# Designing a minibinder against N-acylglucosamine-6-phosphate 2-epimerase

The starting design is a 68-residue minibinder that lays two of its strands alongside strands of its target, N-acylglucosamine-6-phosphate 2-epimerase from the Terrabacteria group. All structures here are computational predictions, and every outcome comes from assessing the modelled interface, with nothing measured in the lab.

The target, possibly a single domain of the enzyme: MTANFGRQGLIAYAHHAGRLAMADVSTYEEGLAAERLGVDFIGTTLSGYTPYSPRLETPDFELVRQLSARVKVPVIAEGRIWTPEEAALALEAGASYVVVGSAITRPQLITARYVQAMRKVAE

The starting binder: QFPIRPVVDPDKETGITIPDPADDGVEPATEPEVVEILGPDAVIVRFIDARGRPHYRLVVRNPRKRRR

The two are predicted to dock like this:
Amino acid sequence: MTANFGRQGLIAYAHHAGRLAMADVSTYEEGLAAERLGVDFIGTTLSGYTPYSPRLETPDFELVRQLSARVKVPVIAEGRIWTPEEAALALEAGASYVVVGSAITRPQLITARYVQAMRKVAE
Amino acid sequence: QFPIRPVVDPDKETGITIPDPADDGVEPATEPEVVEILGPDAVIVRFIDARGRPHYRLVVRNPRKRRR
């Protein structure tokens, strides 16, 4: 079975279970396709992690902006949101929700970012 | 090709959408639950992974979109 057929089945299953469905996308075109499949939310989670999206150090604010301007379902900004400023920029770009995980929940990752920044000064 | 994942219904007190955890190498065993309300547009949610470890996420609703 193709992924498209399986995705529609997952959405229908969620709705029958009284749940809502979210697509994790990496591109504008994937977001449009997800809306056509009937998802309730579109998350920009995978931008920067697929061959079809740019490699970014920051959240993909442009993807958030483009999707928020076009799709009728809420856009969720998630992924690579490390600072309060980045979270605010994602909201300003038009995200309906921002989700922050590792930046406030993973002390090892938080510490690694400090060490990496300080190493650039030494080397 | 993009994955689909469930989203828990909005929190009844705040109306904030609580997505199930994104796959970042963590296998969730519980649905996320609001454990702290930080304001009208911000909550902290908690879920337990398959190894029994708690995980937390900050969820912030855009105040310009508070109404659905």
């Amino acid at each position: 079975m193709t992924a498209n057929f399986g995705r529609q089945g997952l959405i229908a299953y969620a709705h029958h279970a009284g749940r809502l469905a979210m697509a994790d996308v990496s591109t504008y075109e994937e977001g449009l396709a997800a809306e056509r499949l009937g998802v309730d939310f579109i998350g920009t989670t995978l931008s920067g992690y697929t061959p079809y999206s740019p490699r970014l150090e920051t959240p993909d604010f442009e993807l958030v902006r483009q999707l928020s301007a076009r799709v009728k379902v809420p856009v969720i900004a998630e992924g690579r949101i490390w600072t309060p400023e980045e979270a605010a920029l994602a909201l300003e770009a038009g995200a309906s929700y921002v989700v922050v995980g590792s930046a406030i929940t993973r002390p090892q990752l938080i510490t690694a970012r400090y060490v990496q920044a300080m190493r650039k000064v030494a080397e | 090709q993009f994955p689909i994942r469930p989203v828990v219904d909005p929190d009844k007190e705040t109306g904030i959408t609580i997505p199930d955890p994104a796959d970042d190498g963590v296998e969730p065993a519980t649905e996320p639950e609001v454990v702290e309300i930080l304001g009208p547009d911000a909550v902290i949610v908690r879920f337990i992974d398959a190894r029994g470890r708690p995980h937390y996420r900050l969820v912030v609703r855009n105040p310009r979109k508070r109404r659905r």

Near the binder's N-terminus, Pro3, Arg5 and Val7 form backbone hydrogen bonds with target Asp24, Met22 and Leu20, while binder Phe2 and Ile4 rest against the neighboring target helices. In the binder's fourth strand, Leu58 and Val60 pair with target Val100 and Val98, and binder Asn62 adds hydrogen bonds just past the strand's end. A binder loop carrying Ile16 and Thr17 lies over an aromatic patch formed by target Phe41 and Tyr97.

Each variant is built on the best design so far, the incumbent, and compared with it. Replacements always refer to binder positions.

1. Q1R changes the binder's first residue, a glutamine that only grazes target Ala3, Arg7 and Glu30. Predicted binding by this variant resembles that of the starting design, which remains the incumbent. The arginine also just brushes target Arg7 and Glu30, with no salt bridge, so its charge probably has little to act on.

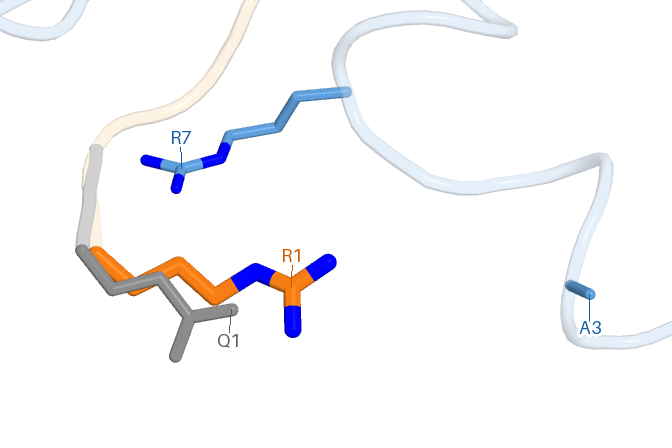
Q1R near target Ala3 and Arg7, with the old side chain in gray, the new one in orange and target residues in blue. The close-ups each come from a single predicted structure, whose polar contacts are dashed; the discussion ignores those that don't recur across predictions.

2. T17I replaces a loop threonine that lies against target Phe41 and Tyr97 and hydrogen-bonds to the latter. After T17I, the binder is predicted to hold the target more tightly than the incumbent does, and the replacement is kept. Isoleucine gives up the hydrogen bonds but retains both aromatic neighbors and reaches target Ile76. On this largely hydrophobic patch, a well-fitting nonpolar side chain seems to be worth more than the polar bonds.

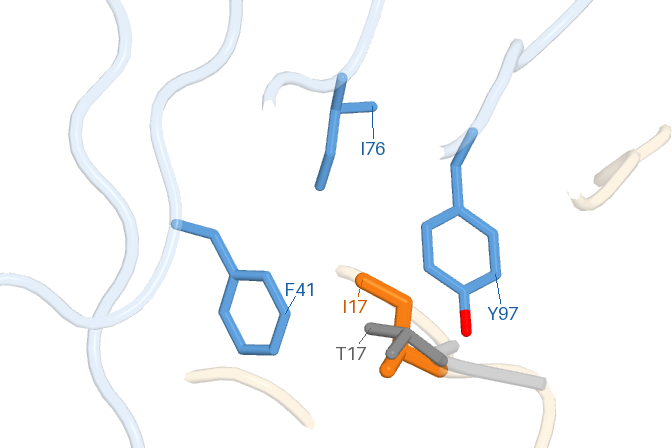
T17I beside target Phe41, Ile76 and Tyr97.

3. P19F/N62L alters two binder loops. Pro19 rests on target Met22, while Asn62 hydrogen-bonds to the backbone of target Leu91, Ala95 and Ser96. Predicted affinity is sharply reduced, and the variant is dropped. The binder can no longer be placed reliably, so there are no new contacts to inspect. Leucine lacks the amide that lets asparagine's side chain bond to a backbone, and phenylalanine trades proline's rigidity for bulk. Either change could be responsible.

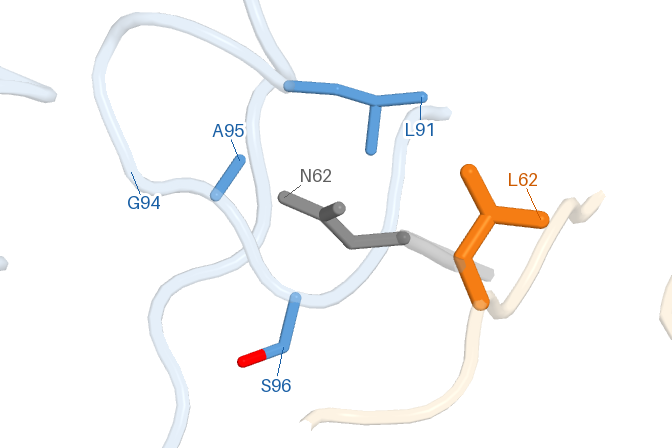
N62L with target Leu91, Gly94, Ala95 and Ser96.

4. R5I/V60F touches both pairing strands. Binder Arg5 lies on target Met22 and forms salt bridges with target Asp24 and Glu78, and binder Val60 meets target Val98 through its backbone. Against the incumbent, computed binding is about equivalent, and neither replacement is kept. Both positions retain their backbone bonds and the phenylalanine reaches target Leu91, but the salt bridges disappear and binder Ile17 leaves target Ile76. Gains and losses may cancel, or both may be small.

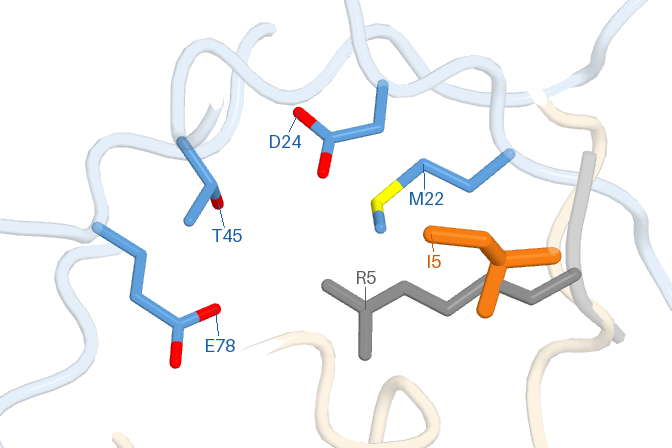
R5I among target Met22, Asp24, Thr45 and Glu78.

5. R5P replaces the same arginine, which has a backbone bond to target Met22 as well as its salt bridges. The modelled interface is plausibly as stable as before, and the incumbent stays. Proline, which has no backbone NH to donate, loses those interactions and settles against target Ile11 and Val39. Several other binder contacts loosen, while binder Pro19 finds target Ile76. The new nonpolar packing may compensate, and the salt bridges appear dispensable.

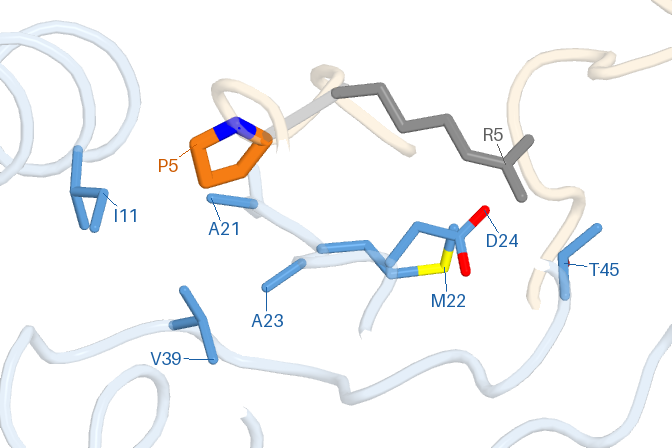
R5P with target Ile11, Met22, Asp24, Val39 and their neighbors.

6. L58R replaces a fourth-strand leucine that both pairs with the backbone of target Val100 and leans on that residue. The model estimates that L58R greatly diminishes binding, so leucine stays. No trustworthy arrangement of the complex emerges. A likely reason is that a charged group is costly to place against this nonpolar surface, which could unsettle the strand pairing.

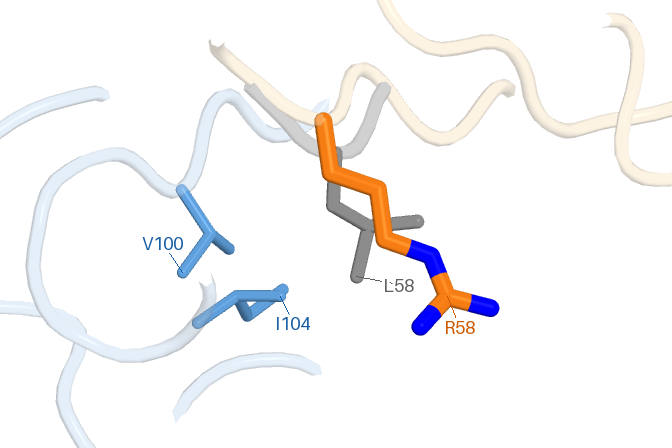
L58R next to target Val100 and Ile104.

7. F2I/I16V shrinks two hydrophobic side chains. Binder Phe2 nestles among target Arg7, Ala23, Val25, Glu30, Ala33, Ala34 and Leu37, and binder Ile16 touches target Tyr97. Predicted binding by this variant trails that of the incumbent, and it is set aside. Binder Ile2 reaches only target Glu30 and Ala34, and Val16 has no lasting contact. Fresh contacts from binder Asp9 and Pro10 apparently cannot cover the lost packing, though the cost cannot be divided between the two replacements.

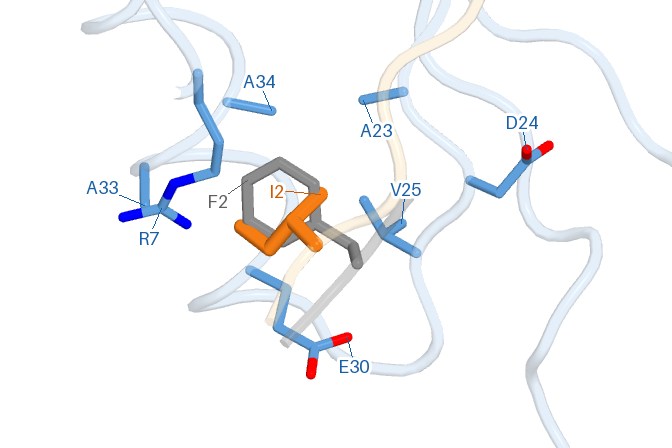
F2I among target residues including Arg7, Val25, Glu30 and Ala34.

8. I4M/D20Q changes a strand isoleucine that sits against target Arg7, Leu10, Ile11 and Ala23, along with a loop aspartate that has no steady target partner in the incumbent. After I4M/D20Q, the binder is expected to grip the target more tightly, and both replacements are carried forward. Methionine keeps the isoleucine's neighbors and extends to target Met22 and Val39, while the glutamine merely skims target Arg19. The longer, flexible side chain plausibly fills this hydrophobic space better, but D20Q may also contribute.

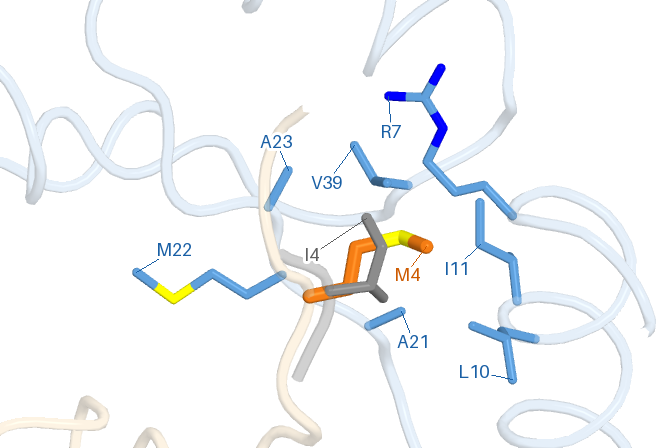
I4M with target Arg7, Leu10, Ile11, Ala21, Met22, Ala23 and Val39.

9. M4I/N62Y returns isoleucine to the space around target Leu10, Ile11 and Val39, and puts tyrosine in place of the asparagine bonded to the backbone of target Leu91, Ala95 and Ser96. Computed affinity falls steeply, leaving the incumbent in place. The prediction offers no dependable position for the binder. Since earlier designs docked with Ile4, suspicion falls mainly on N62Y, whose large ring is unlikely to reproduce the amide's hydrogen bonds.

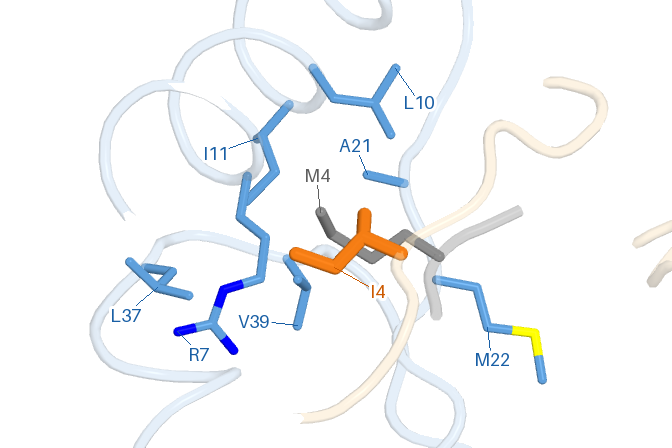
M4I with target residues including Leu10, Ile11, Met22 and Val39.

10. Q1M/I16L replaces the glutamine that brushes target Arg7 and Glu30 and the isoleucine resting on target Tyr97. Compared with the incumbent, modelled binding is weaker, and the pair is discarded. Both new side chains keep the old partners. Elsewhere, binder Ile17 loses target Ile76 and gains a backbone bond to target Tyr97, while binder Val59 shifts from target Val99 to Tyr97. Leucine's different branching may nudge the loop, although a role for Q1M cannot be excluded.

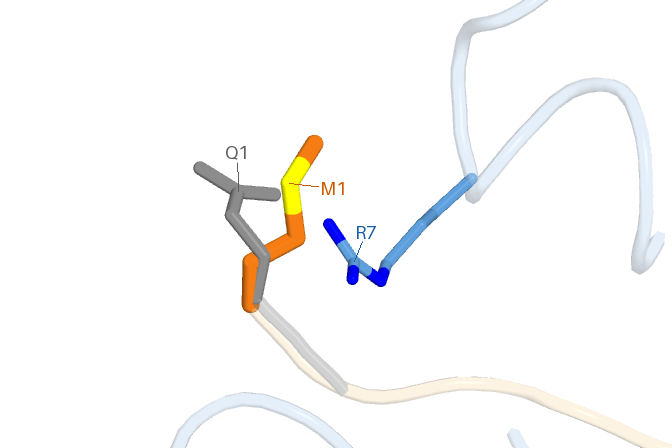
Q1M beside target Arg7.

11. V8D/R64H changes a loop valine in glancing contact with target Arg19 and an arginine with no consistent target contact. The predicted interface is plausibly much more stable, and this variant becomes the incumbent. The aspartate forms a salt bridge with target Arg19, while the histidine finds no regular partner. Placing a negative charge beside that positive loop residue is the most visible explanation, though neither replacement is tested alone.

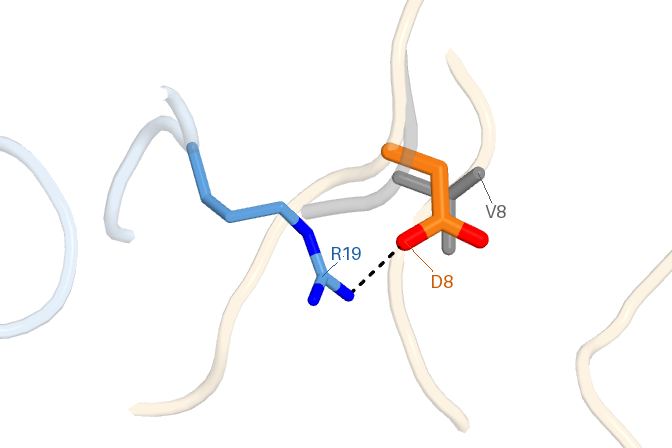
V8D beside target Arg19.

12. I17V trims one carbon from the isoleucine that spans target Phe41, Ile76 and Tyr97. The model estimates that I17V diminishes binding, so isoleucine is retained. Valine still touches both aromatic rings and makes a backbone hydrogen bond to target Tyr97, but falls short of target Ile76. The original threonine behaves similarly, suggesting that reach across the patch is part of isoleucine's advantage.

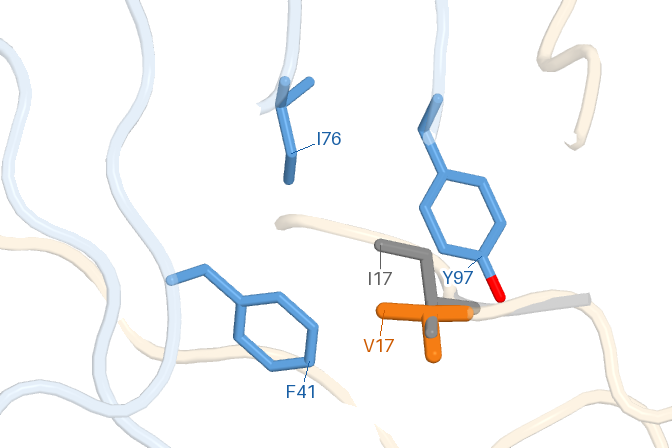
I17V against target Phe41, Ile76 and Tyr97.

13. I17L/R68K swaps that same isoleucine for its isomer and changes the binder's last residue, which only grazes target Pro74. Predicted binding by this variant falls far behind that of the incumbent, and neither replacement survives. Leucine still meets target Phe41, Ile76 and Tyr97 and adds a backbone bond to the tyrosine, which binder Val59 now touches too. The lysine has no stable contact. These contacts do not explain so large a loss, and either replacement could be involved.

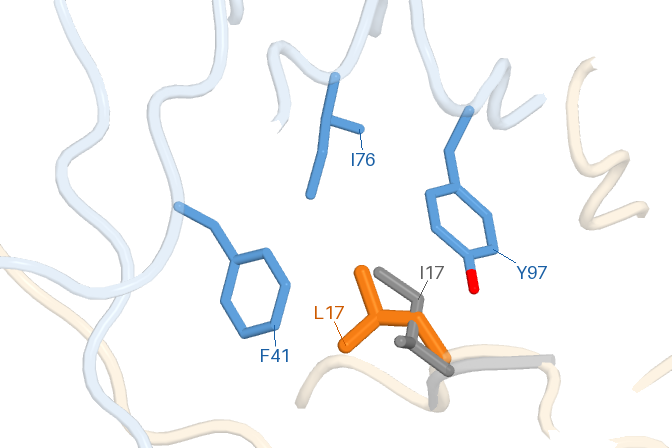
I17L against target Phe41, Ile76 and Tyr97.

14. H55Y enlarges a fourth-strand histidine that lightly touches target Thr105. After H55Y, the binder is predicted to hold on more loosely than the incumbent does, so histidine stays. Tyrosine makes the same marginal contact, and binder Arg57 gains a salt bridge with target Glu78. Nothing in these contacts accounts for the decline.

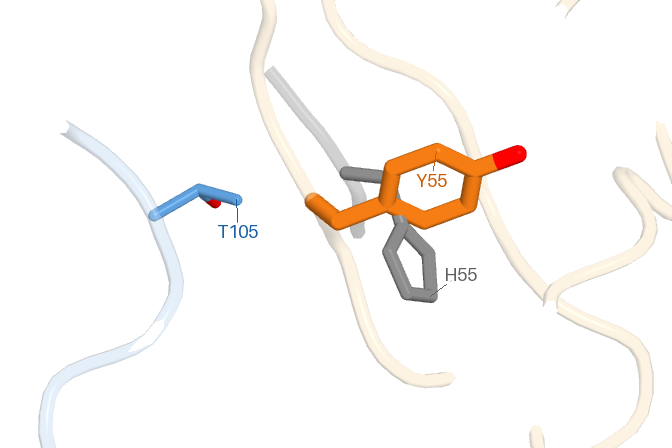
H55Y near target Thr105.

15. Q1R/I17V combines two replacements already tried separately. In the incumbent, binder Gln1 now rests against target Arg7, and binder Ile17 covers target Phe41, Ile76 and Tyr97. Expected affinity is greatly reduced, and the variant is dropped. Valine again misses target Ile76, and the new arginine only skims target Arg7 and Glu30. The loss exceeds that from I17V alone, so Q1R seems to carry a cost in this setting, perhaps through repulsion from target Arg7, despite being neutral in the starting design, where position 1 is less engaged.

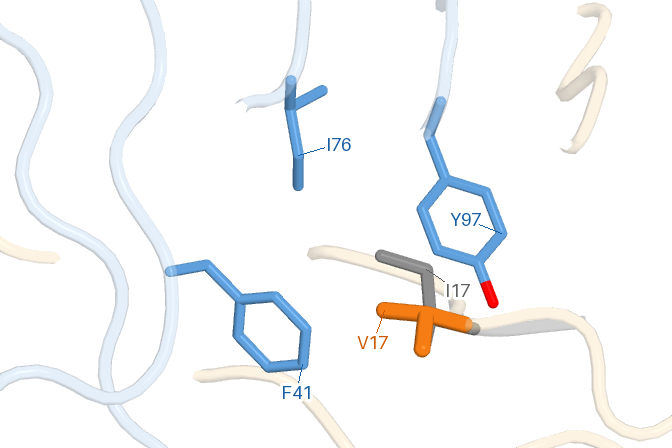
The I17V replacement of Q1R/I17V, with target Phe41, Ile76 and Tyr97.

16. V60W puts tryptophan in place of the valine whose backbone pairs with target Val98. Against the incumbent, predicted binding is weaker, and valine is kept. Tryptophan preserves the backbone bond and reaches target Leu91, as phenylalanine does in R5I/V60F. Neither variant comes out ahead, so the added contact may be offset by the difficulty of accommodating a large ring.

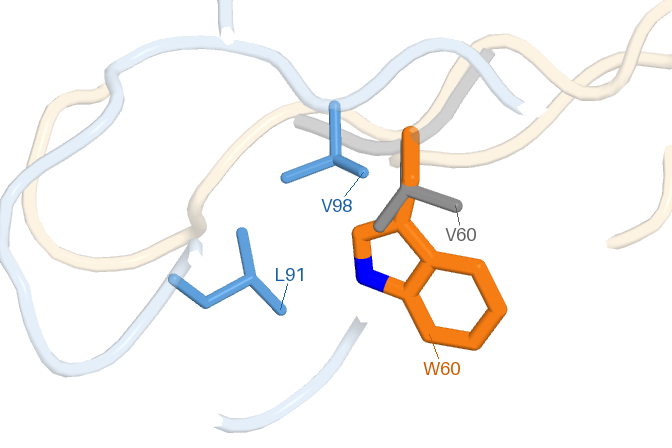
V60W with target Leu91 and Val98.

The best design overall is variant 11, which carries I4M/V8D/T17I/D20Q/R64H. It is predicted to bind far better than the starting design, and its interface is modelled with confidence.

Its sequence: QFPMRPVDDPDKETGIIIPQPADDGVEPATEPEVVEILGPDAVIVRFIDARGRPHYRLVVRNPHKRRR

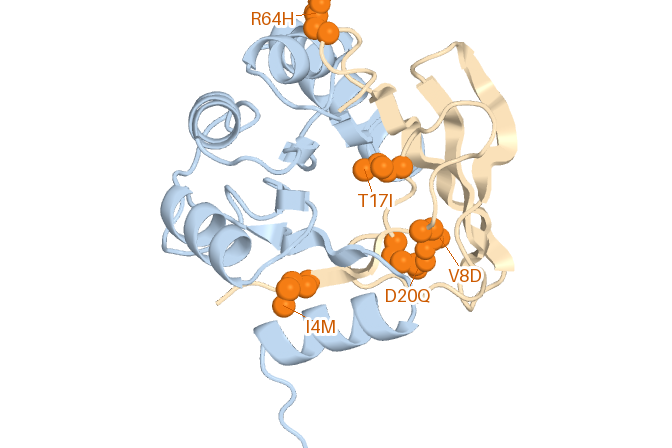
The whole final complex, with the target in pale blue, the binder in pale orange and the side chains that differ from the start as orange spheres.

For this target, the predictions favor a binder that pairs with two strand edges, using binder positions 3, 5 and 7 along target Leu20 to Asp24, and positions 58 and 60 along target Val98 to Val100. Around that framework they favor closely fitted hydrophobic side chains on the binder: an aromatic ring at 2, a long, flexible methionine at 4, leucine at 58, and isoleucines at 16 and 17 over the target's Phe41, Ile76 and Tyr97 patch. The preferred polar residues are an aspartate at 8, facing target Arg19, and an asparagine at 62, bonding to the target backbone. Binder position 5 appears more forgiving, despite its salt bridges.

The predictions argue against arginine at binder position 58, a shorter side chain at 17, tyrosine at 55 and tryptophan at 60. With less certainty, because the evidence comes from paired replacements, they also discourage losing the amide at 62, shrinking position 2 or reshaping the isoleucines at 16 and 17.